# Mutating an antibody Fv against 6-carboxy-5,6,7,8-tetrahydropterin synthase

The target, 6-carboxy-5,6,7,8-tetrahydropterin synthase from Fastidiosibacteraceae (residues unprefixed): MIYRVEKYLDGFSTCFRQWNAEHSHCRFLHGYAISFRLHFAAKSLDQHNWVWDFGWLKDKNHTIDGMTAKEWFHYMFDHTVVLSQKDPALETFKALEQQGLLQLRTLPYFSCEGIAEFVLNTLNPLVQQHSDNRVTLFRVDVMENNKNLGAVEVDYAH

The starting Fv (heavy chain H: and light chain L:, each numbered sequentially): VH: QVQLVESGGGLIQPGGSLRLSCAVSGFSISDNRMTWVRQAPGKGLEWVSVIYIPGSTKYADSVVGRFTISRDNSKNTLYLQMNSLRAEDTAVYYCASREPFSYNENGFHYWGQGTLVTVSS VL: DIQMTQSPSTLSASVGDRVTITCRASQSIYNYLAWYQQKPGKAPKLLIYDANKLQSGVPSRFSGSGSGTEFTLTISSLQPDDFATYYCQQAFYNNRATFGQGTKVDIK

Modelled complex:
């Protein structure tokens, strides 16, 4: 028996570009109201018959760089410019951040799938540690609008 | 180019106070967690304290209540205020950081040269 | 706190030898394990991060393996520059960082 739940998160104003998309307007800096769907699974329920307590998002005892998971989502993706670490214009954007004109964040590579992978790899270890390996965050969806979705899913096998 | 430079070490009597500084260049100190690690003469590495991105802190049990980590973002400088010093606090003190803009990595990619604190009567 | 235990504490080896150092964590740290090399009078130098990723500028004779609670640093063919003390370290997110006690690699 596998139990599953999901949590939807929105309210993120993110600006970005896909620098290597030579034949697309996505190579220009642009913005979306991005949102996330987090997918959790477990083979057993907790003492409240839940897969996962979503109060975890605000749990000050389980933090990323001193931030709750909810704070971390806003730090990374709200009013930020998110770029690939391989973006050739990165020094220009660092200079703009130094001037106080933007909040720069970088990821190993940029796409909705890249954001989804980064979120999964950052959060799943915390979820597993906090649940004593009972719960797995096995999938993250990233929606850059109501039309486009990128996702990553790990094989949740028993 | 990332550089961490510690200063403020010296000889102090037990019960005394010192403030260590770590001048940072190559990244903004407010966008990275910053760490102090110490090494007593002939001993291994001991984590001392961390200041996280939002400014919250953690301390080793051996120093909690006596040491305070802080930062001055306008000077891009990390500090360690050490009060009520004991002989066992004698060590080389290093500041350390992960790779800038590397939000998943937990290793210390950059270290300063260290500053020696000697607590002796 | 997560305790990190290294073995052996000291080993003697000759140039050309394959050297293996083990690090055990008291609870799972997934792959959030780093290895450092330190020579007398110098700051530690990062060799391996995320258990098996080689830091830029580190020779390919160094490798890391393991996950969860058991980790290994391997030097495939020991060189004169590799006589040093080695430390493992975890800083798994919300945990206070901890180091292993160190492994000194001496010339035989």
């Amino acid at each position: 028996m596998i139990y599953r739940v999901e949590k939807y998160l929105d309210g993120f104003s993110t600006c970005f570009r896909q620098w290597n998309a030579e034949h697309s307007h996505c190579r220009f800096l642009h913005g979306y109201a991005i949102s996330f769907r987090l997918h959790f699974a477990a083979k057993s329920l907790d003492q409240h018959n839940w897969v996962w307590d979503f109060g975890w998002l605000k749990d000050k005892n389980h933090t990323i760089d001193g931030m709750t998971a909810k704070e971390w989502f806003h730090y990374m993706f709200d009013h930020t410019v998110v770029l690939s670490q391989k973006d050739p214009a990165l020094e220009t954007f660092k200079a703009l951040e130094q001037q106080g004109l933007l909040q720069l964040r970088t990821l190993p590579y940029f796409s909705c799938e890249g954001i989804a992978e980064f979120v999964l790899n950052t959060l799943n270890p915390l979820v597993q540690q906090h649940s004593d390996n009972r719960v797995t965050l096995f999938r993250v969806d990233v929606m850059e609008n109501n039309k486009n979705l990128g996702a990553v899913e790990v094989d949740y096998a028993h | 180019q990332v550089q961490l430079v510690e200063s403020g070490g010296g000889l102090i009597q037990p019960g005394g106070s010192l403030r260590l500084s770590c001048a940072v260049s190559g990244f903004s100190i407010s966008d990275n967690r910053m760490t102090w690690v110490r090494q007593a003469p002939g001993k291994g590495l001991e984590w001392v304290s961390v200041i996280y991105i939002p400014g919250s802190t953690k301390y080793a049990d051996s120093v909690v209540g006596r040491f305070t980590i802080s930062r001055d973002n306008s000077k891009n400088t990390l500090y360690l205020q050490m009060n009520s010093l004991r002989a066992e606090d004698t060590a080389v003190y290093y500041c350390a950081s992960r790779e800038p803009f590397s939000y998943n990595e937990n290793g210390f990619h950059y270290w300063g040269q260290g500053t020696l604190v000697t607590v002796s009567s | 706190d997560i305790q990190m235990t290294q073995s052996p504490s000291t080993l003697s080896a000759s140039v050309g030898d394959r050297v293996t150092i083990t690090c055990r964590a008291s609870q799972s740290i997934y792959n959030y394990l780093a290895w450092y090399q330190q020579k007398p009078g110098k700051a530690p130098k990062l060799l391996i991060y995320d258990a098996n990723k080689l830091q830029s500028g580190v020779p390919s004779r160094f490798s890391g393996s393991g996950s969860g609670t058991e980790f290994t640093l391997t030097i495939s063919s020991l060189q004169p520059d590799d006589f040093a003390t080695y430390y493992c370290q975890q800083a798994f997110y919300n945990n206070r960082a901890t180091f292993g006690q160190g492994t000194k690699v001496d010339i035989k």

All structures and changes in binding described here were predicted, not measured.

## CDR-H2 and the light-chain contacts

Round 1 mutated H:tyrosine 52 to proline and L:phenylalanine 92 to isoleucine. H:Tyr52 had rested on the target loop at Asp65 and Gly66, and L:Phe92 on a helix at Pro125 and Gln129. The variant was predicted to engage the target far less strongly than the incumbent, the starting design. No reliable pose emerged. Proline may have distorted CDR-H2, although either mutation could have been responsible.

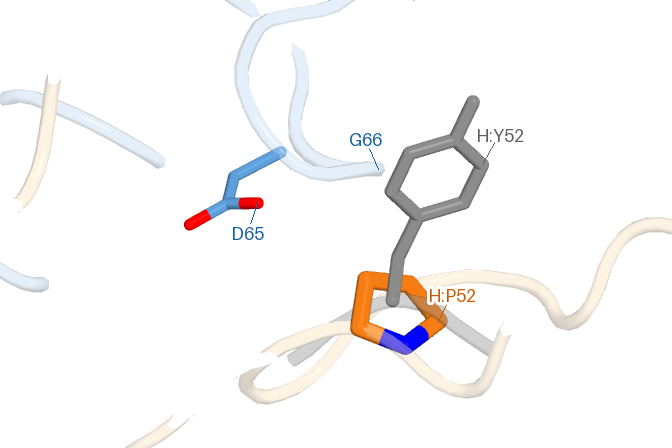
H:tyrosine 52 to proline beside Asp65 and Gly66, with the old side chain gray, the new one orange and target residues blue. Throughout, dashed lines are the polar contacts of just the one model drawn; the discussion ignores those that don't recur across predictions.

Round 2 changed H:proline 54, which lay against Gly66 and Met67, to leucine, and L:tyrosine 93 to proline. The tyrosine had covered Thr122 and Leu126 and hydrogen-bonded to the Thr122 backbone. In the model this looked like an even trade, and the incumbent stayed. H:Leu54 reached Met67 and Tyr75, while L:Pro93 only grazed Leu126. New hydrophobic contact on one side may have offset the loss on the other.

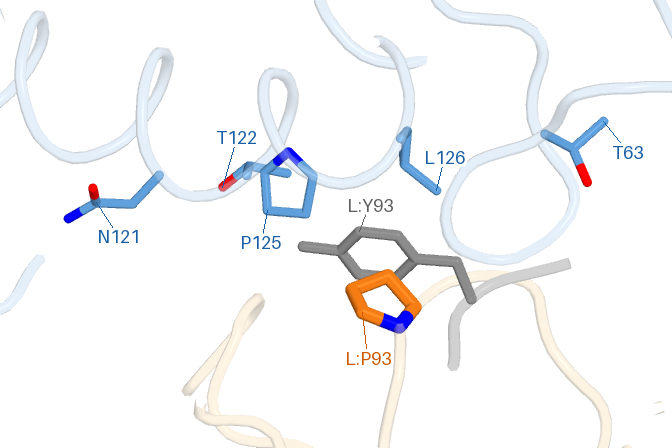
L:tyrosine 93 to proline, with Thr122, Pro125 and Leu126.

Round 3 mutated L:tyrosine 32 to leucine and L:asparagine 94 to histidine. L:Tyr32 had touched Pro125 and bonded to the Asn121 backbone; L:Asn94 had touched His62 and bonded to Thr63 and the Asn61 backbone. The predicted result was a loss. Neither replacement kept a steady contact, and L:Tyr93 lost its backbone bond. New bonds from L:Tyr30 apparently could not compensate.

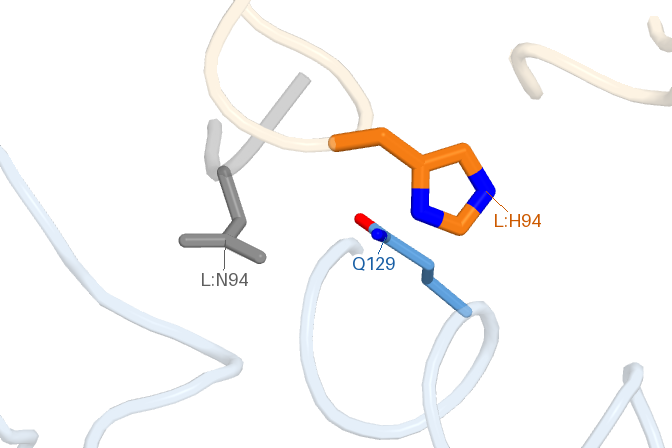
L:asparagine 94 to histidine, with Gln129 drawn and the old binder laid onto the new pose.

Round 4 changed L:phenylalanine 92 to tryptophan and L:tyrosine 93 to leucine, replacing rings that spanned the helix from Thr122 to Gln129. With these mutations, affinity was expected to fall. L:Trp92 bonded to Gln129 but left Pro125, and L:Leu93 retained only Leu126. The pair probably covered too little of the helix.

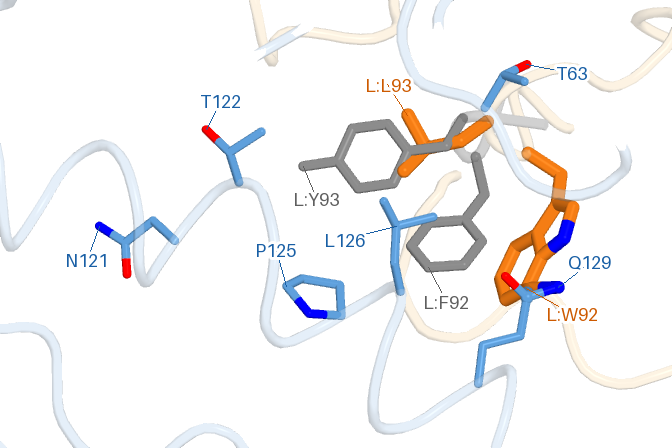
L:phenylalanine 92 to tryptophan and L:tyrosine 93 to leucine, with Thr122, Pro125, Leu126 and Gln129.

Round 5 mutated H:tyrosine 52 to asparagine and L:asparagine 94 to glutamine, both of which had contacted the Asn61–Gly66 loop. With these in place, the modelled binder fell far short of the incumbent. H:Asn52 still met Asp65 and Gly66, but L:Gln94 merely brushed the loop, and the pose shifted. The longer amide may have been unable to reproduce the asparagine's hydrogen bonds.

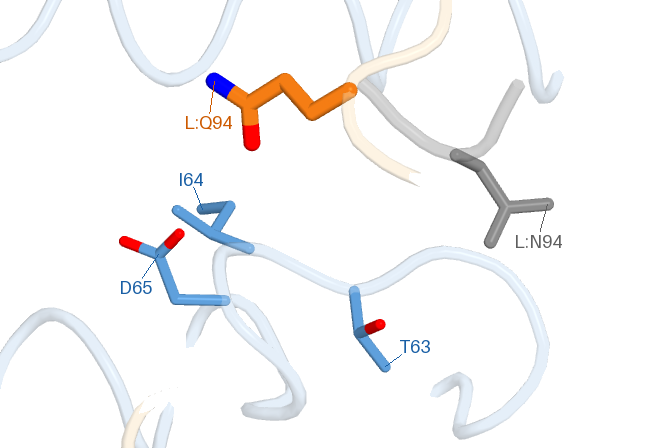
L:asparagine 94 to glutamine near Thr63, Ile64 and Asp65, with the old binder laid onto the new pose.

## CDR-H3 and the surrounding loops

Round 6 combined H:threonine 57 to proline, H:phenylalanine 101 to leucine and L:phenylalanine 92 to tyrosine. H:Thr57 had no stable contact, and L:Phe92 sat on the helix. H:Phe101 had lain against Lys94 and Thr106, its backbone bonding to Gln85 and Thr106. The variant was computed to bind far less strongly than the incumbent. No dependable pose was found, leaving a constrained CDR-H2 or a lost CDR-H3 ring as possible causes.

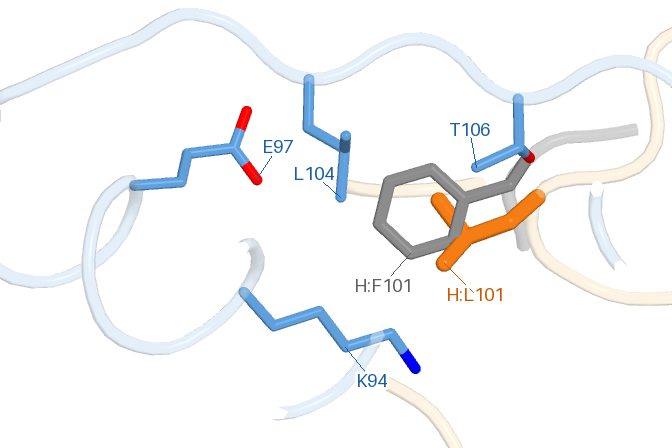
H:phenylalanine 101 to leucine, with Lys94, Glu97, Leu104 and Thr106.

Round 7 changed H:serine 56 to isoleucine and L:asparagine 95 to isoleucine. These residues had only skimmed Gly66 and Gln129, respectively. The mutant looked like a large step backward in the prediction. H:Ile56 settled against Gly66 and L:Ile95 remained marginal, so the contacts did not explain the result.

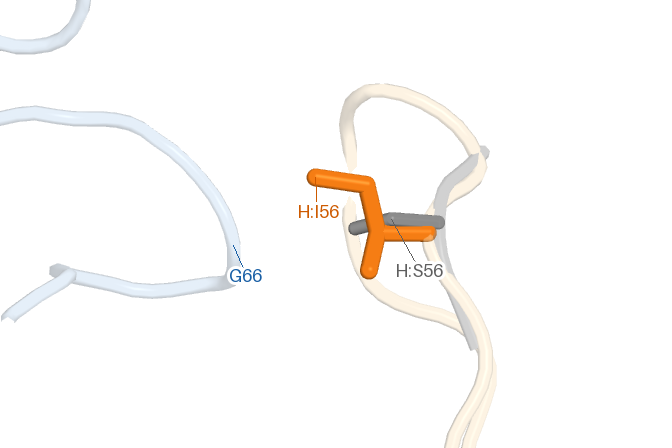
H:serine 56 to isoleucine beside Gly66.

Round 8 mutated H:asparagine 104 to phenylalanine and L:tyrosine 93 to threonine. Both had hydrogen-bonded to Thr122, and H:Asn104 had also touched Phe118. The computed verdict was a large loss, with no trustworthy pose. A bulky ring unable to replace the amide's bond may have crowded the helix just as the tyrosine's support was removed.

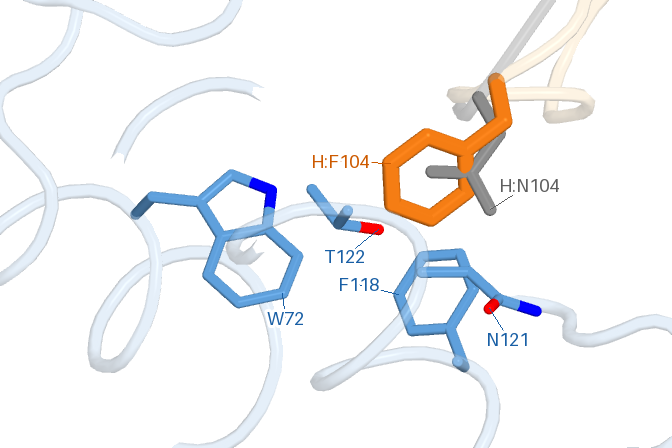
H:asparagine 104 to phenylalanine near Phe118 and Thr122, with the variant laid onto the earlier design's pose.

Round 9 changed H:tyrosine 52 to phenylalanine, L:phenylalanine 92 to tyrosine and L:asparagine 94 to glutamine, at the contacts with Asp65, Pro125 and Thr63, respectively. Affinity was expected to fall steeply. H:Phe52 preserved its contacts, but L:Tyr92 left Pro125, and L:Gln94 moved to Ile64 and the Asp65 backbone. L:Tyr93 also lost its bond to Thr122, suggesting that chemically modest changes had unseated CDR-L3.

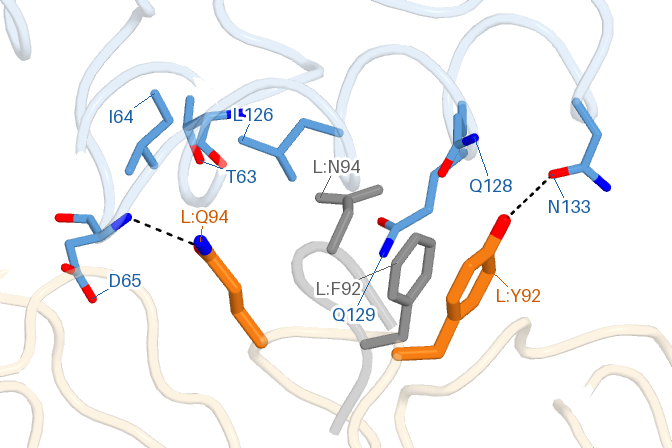
L:asparagine 94 to glutamine and L:phenylalanine 92 to tyrosine near Thr63, Ile64, Asp65 and Gln129, with the old binder laid onto the new pose.

Round 10 combined H:serine 56 to glutamine, at the edge of Gly66, with H:arginine 98 to tyrosine and L:phenylalanine 92 to leucine. H:Arg98 had formed a salt bridge with Asp65, while L:Phe92 had covered Pro125 and Gln129. The modelled binder underperformed the incumbent, and its pose shifted. H:Gln56 stayed peripheral, H:Tyr98 found no lasting partner, and L:Leu92 kept only Gln129. Removing a positive charge beside Asp65 plausibly contributed.

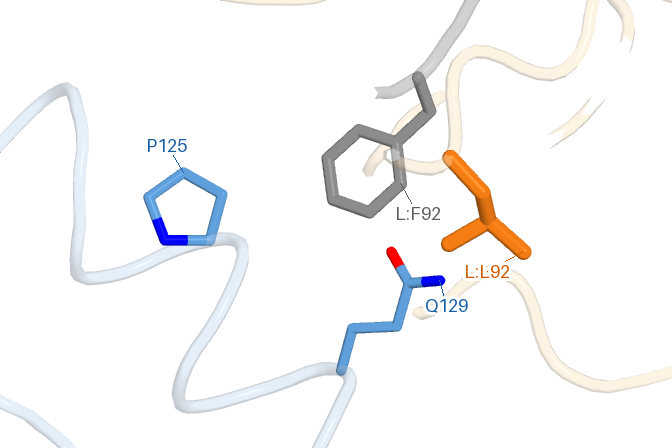
L:phenylalanine 92 to leucine, with Pro125 and Gln129.

## The CDR-H3 tip and CDR-L1

Round 11 mutated H:phenylalanine 101 to tyrosine, L:tyrosine 30 to phenylalanine and L:asparagine 31 to arginine. H:Phe101 had rested on Lys94 and Thr106. L:Tyr30 had touched Pro125 and Gln128 and bonded to Asn133, whereas L:Asn31 had no steady partner. The variant was predicted to engage the target more strongly and became the incumbent.

H:Tyr101 kept the earlier contacts, reached Leu104 and hydrogen-bonded to Glu97. L:Phe30 stayed on the helix without the Asn133 bond, L:Arg31 made no stable contact, and L:Tyr93 lost its Thr122 bond. A hydroxyl suits a carboxylate such as Glu97 and offered a plausible explanation, but its effect was not isolated.

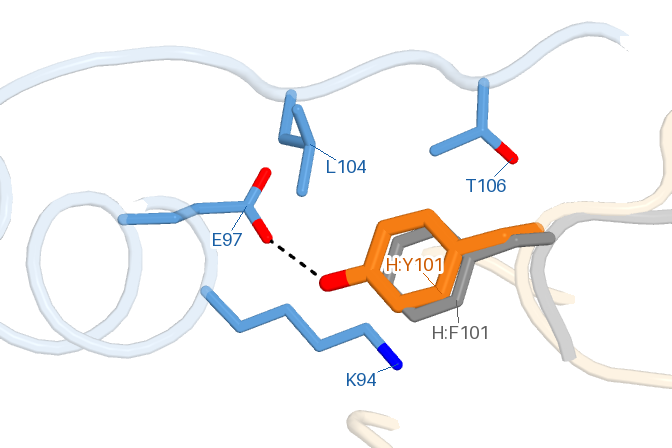
H:phenylalanine 101 to tyrosine, with Lys94, Glu97, Leu104 and Thr106.

Round 12 changed H:serine 102 to isoleucine and H:glutamate 105 to threonine, neither of which had touched the target consistently. The mutant looked like an improvement in the model, and both mutations were carried into the new incumbent. H:Ile102 just reached Gln85, H:Thr105 made no steady contact, and L:Tyr93 regained its Thr122 bond. Direct contacts explained little; the β-branched residues may have steadied CDR-H3.

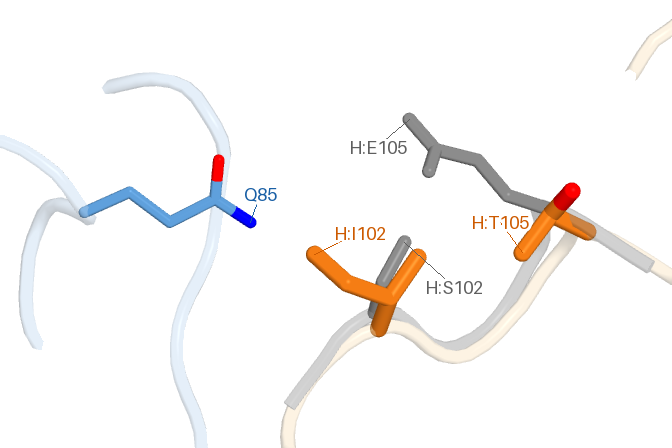
H:serine 102 to isoleucine and H:glutamate 105 to threonine, with Gln85.

## The Asp65 loop and neighbouring patches

Round 13 mutated H:tyrosine 52, over Asp65 and Gly66, to alanine, and H:tyrosine 101, between Lys94, Glu97, Leu104 and Thr106, to tryptophan. The prediction was a loss. H:Trp101 preserved most contacts, including a bond to Glu97, though H:Tyr103 switched its backbone partner from Thr106 to Leu104. H:Ala52 scarcely reached the loop, making that missing ring a plausible cause.

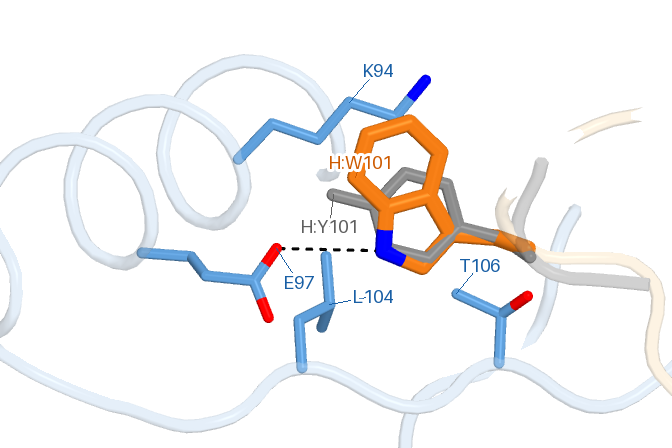
H:tyrosine 101 to tryptophan, with Lys94, Glu97, Leu104 and Thr106.

Round 14 combined H:arginine 98 to tyrosine, L:tyrosine 32 to threonine and L:tyrosine 93 to threonine. The old residues had engaged Asp65, Pro125, and the patch of Ile64, Thr122 and Leu126, respectively. Affinity was expected to drop sharply. H:Tyr98 and L:Thr32 held no steady contact, while L:Thr93 kept Leu126 and bonded to Gln129. The salt bridge was gone, and the threonines were probably too short to replace the rings.

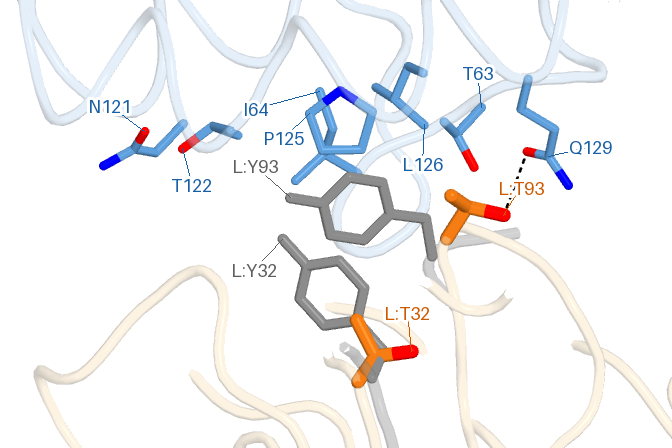
L:tyrosine 32 to threonine and L:tyrosine 93 to threonine, with Ile64, Thr122, Pro125, Leu126 and Gln129.

Round 15 changed H:tyrosine 52 to phenylalanine, H:isoleucine 53 to valine and L:phenylalanine 30 to glycine. H:Tyr52 had covered Asp65 and Gly66; H:Ile53, Asp65, Met67 and Tyr75; and L:Phe30, Pro125 and Gln128. The binder was predicted to trail the incumbent. H:Phe52 held its place, but H:Val53 reached only Tyr75, L:Gly30 lost contact, and L:Tyr93 left Thr122. Reduced hydrophobic coverage was the likely cost.

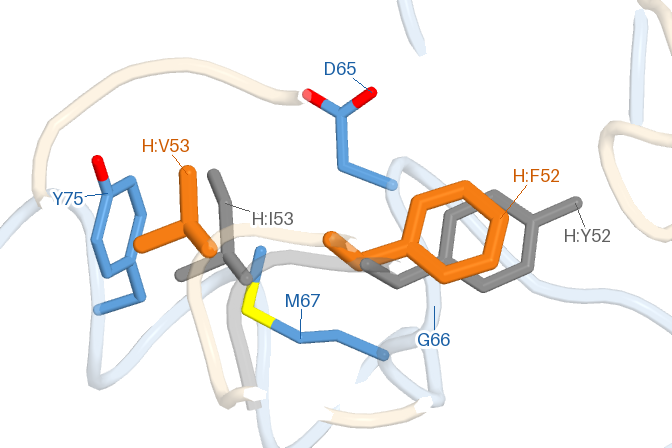
H:tyrosine 52 to phenylalanine and H:isoleucine 53 to valine, with Asp65, Gly66, Met67 and Tyr75.

Round 16 mutated H:isoleucine 53 to aspartate, H:proline 54 to lysine and L:asparagine 94 to glycine. The heavy-chain pair had flanked Met67, while L:Asn94 had touched Thr63 and bonded to the Asn61 backbone. The variant was computed to bind less strongly than the incumbent. H:Asp53 bonded to Tyr75, H:Lys54 lay along Met67 and Tyr75, and L:Gly94 only grazed Asp65. Charges on a largely nonpolar patch and the missing Asn61 bond may both have hurt.

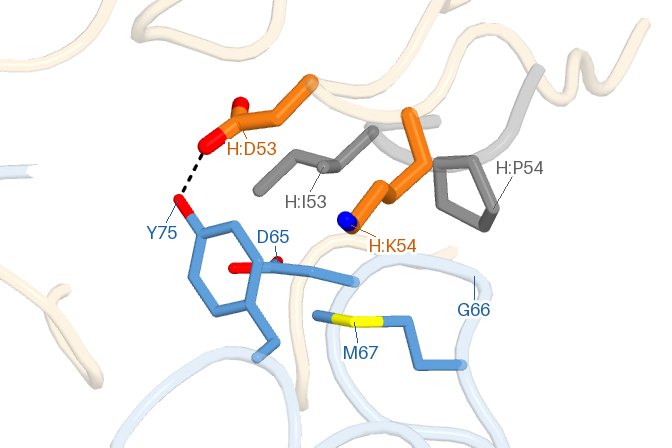
H:isoleucine 53 to aspartate and H:proline 54 to lysine, with Asp65, Gly66, Met67 and Tyr75.

## What the target wants from a binder

The best design came from round 12 and carried H:Tyr101, H:Ile102, H:Thr105, L:Phe30 and L:Arg31. It was predicted to bind far better than the start, with a confidently modelled interface.

Its sequence: VH: QVQLVESGGGLIQPGGSLRLSCAVSGFSISDNRMTWVRQAPGKGLEWVSVIYIPGSTKYADSVVGRFTISRDNSKNTLYLQMNSLRAEDTAVYYCASREPYIYNTNGFHYWGQGTLVTVSS VL: DIQMTQSPSTLSASVGDRVTITCRASQSIFRYLAWYQQKPGKAPKLLIYDANKLQSGVPSRFSGSGSGTEFTLTISSLQPDDFATYYCQQAFYNNRATFGQGTKVDIK

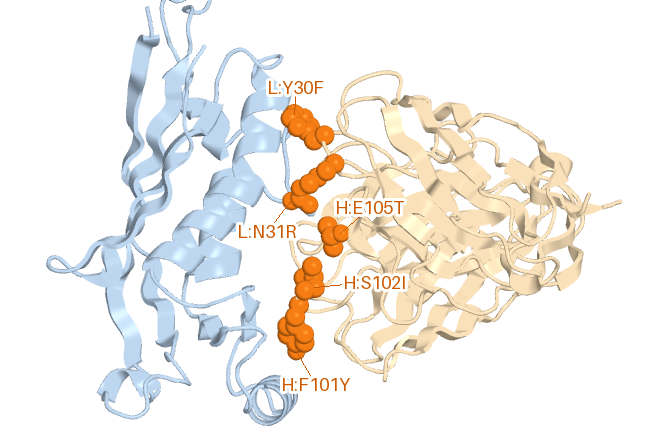
The final complex, with the target pale blue, the binder pale orange and side chains that differ from the start as orange spheres.

Because mutations always came in groups, individual preferences remained inferences. At the Asp65 loop, the predictions favored positive charge from H:Arg33 and H:Arg98, tyrosine at H:52, a hydrophobic H:Ile53 and the short amide of L:Asn94. In CDR-H3, they favored H:Tyr101 donating a hydrogen bond to Glu97, the never-mutated H:Tyr103 spanning Tyr75, Met76, Arg105 and Phe118, and a compact, polar H:Asn104 at Thr122, with β-branched residues at H:102 and H:105. Along the Thr122–Gln129 helix, they favored aromatic rings at L:30, L:32, L:92 and L:93.

The changes to avoid, on these predictions, were uncovering Pro125, removing the H:Arg98 salt bridge, lengthening or removing the L:Asn94 side chain, and introducing proline at H:52 or H:57 or charges at H:53 and H:54. Even the peripheral H:56 and L:95 did not tolerate paired isoleucines in the model.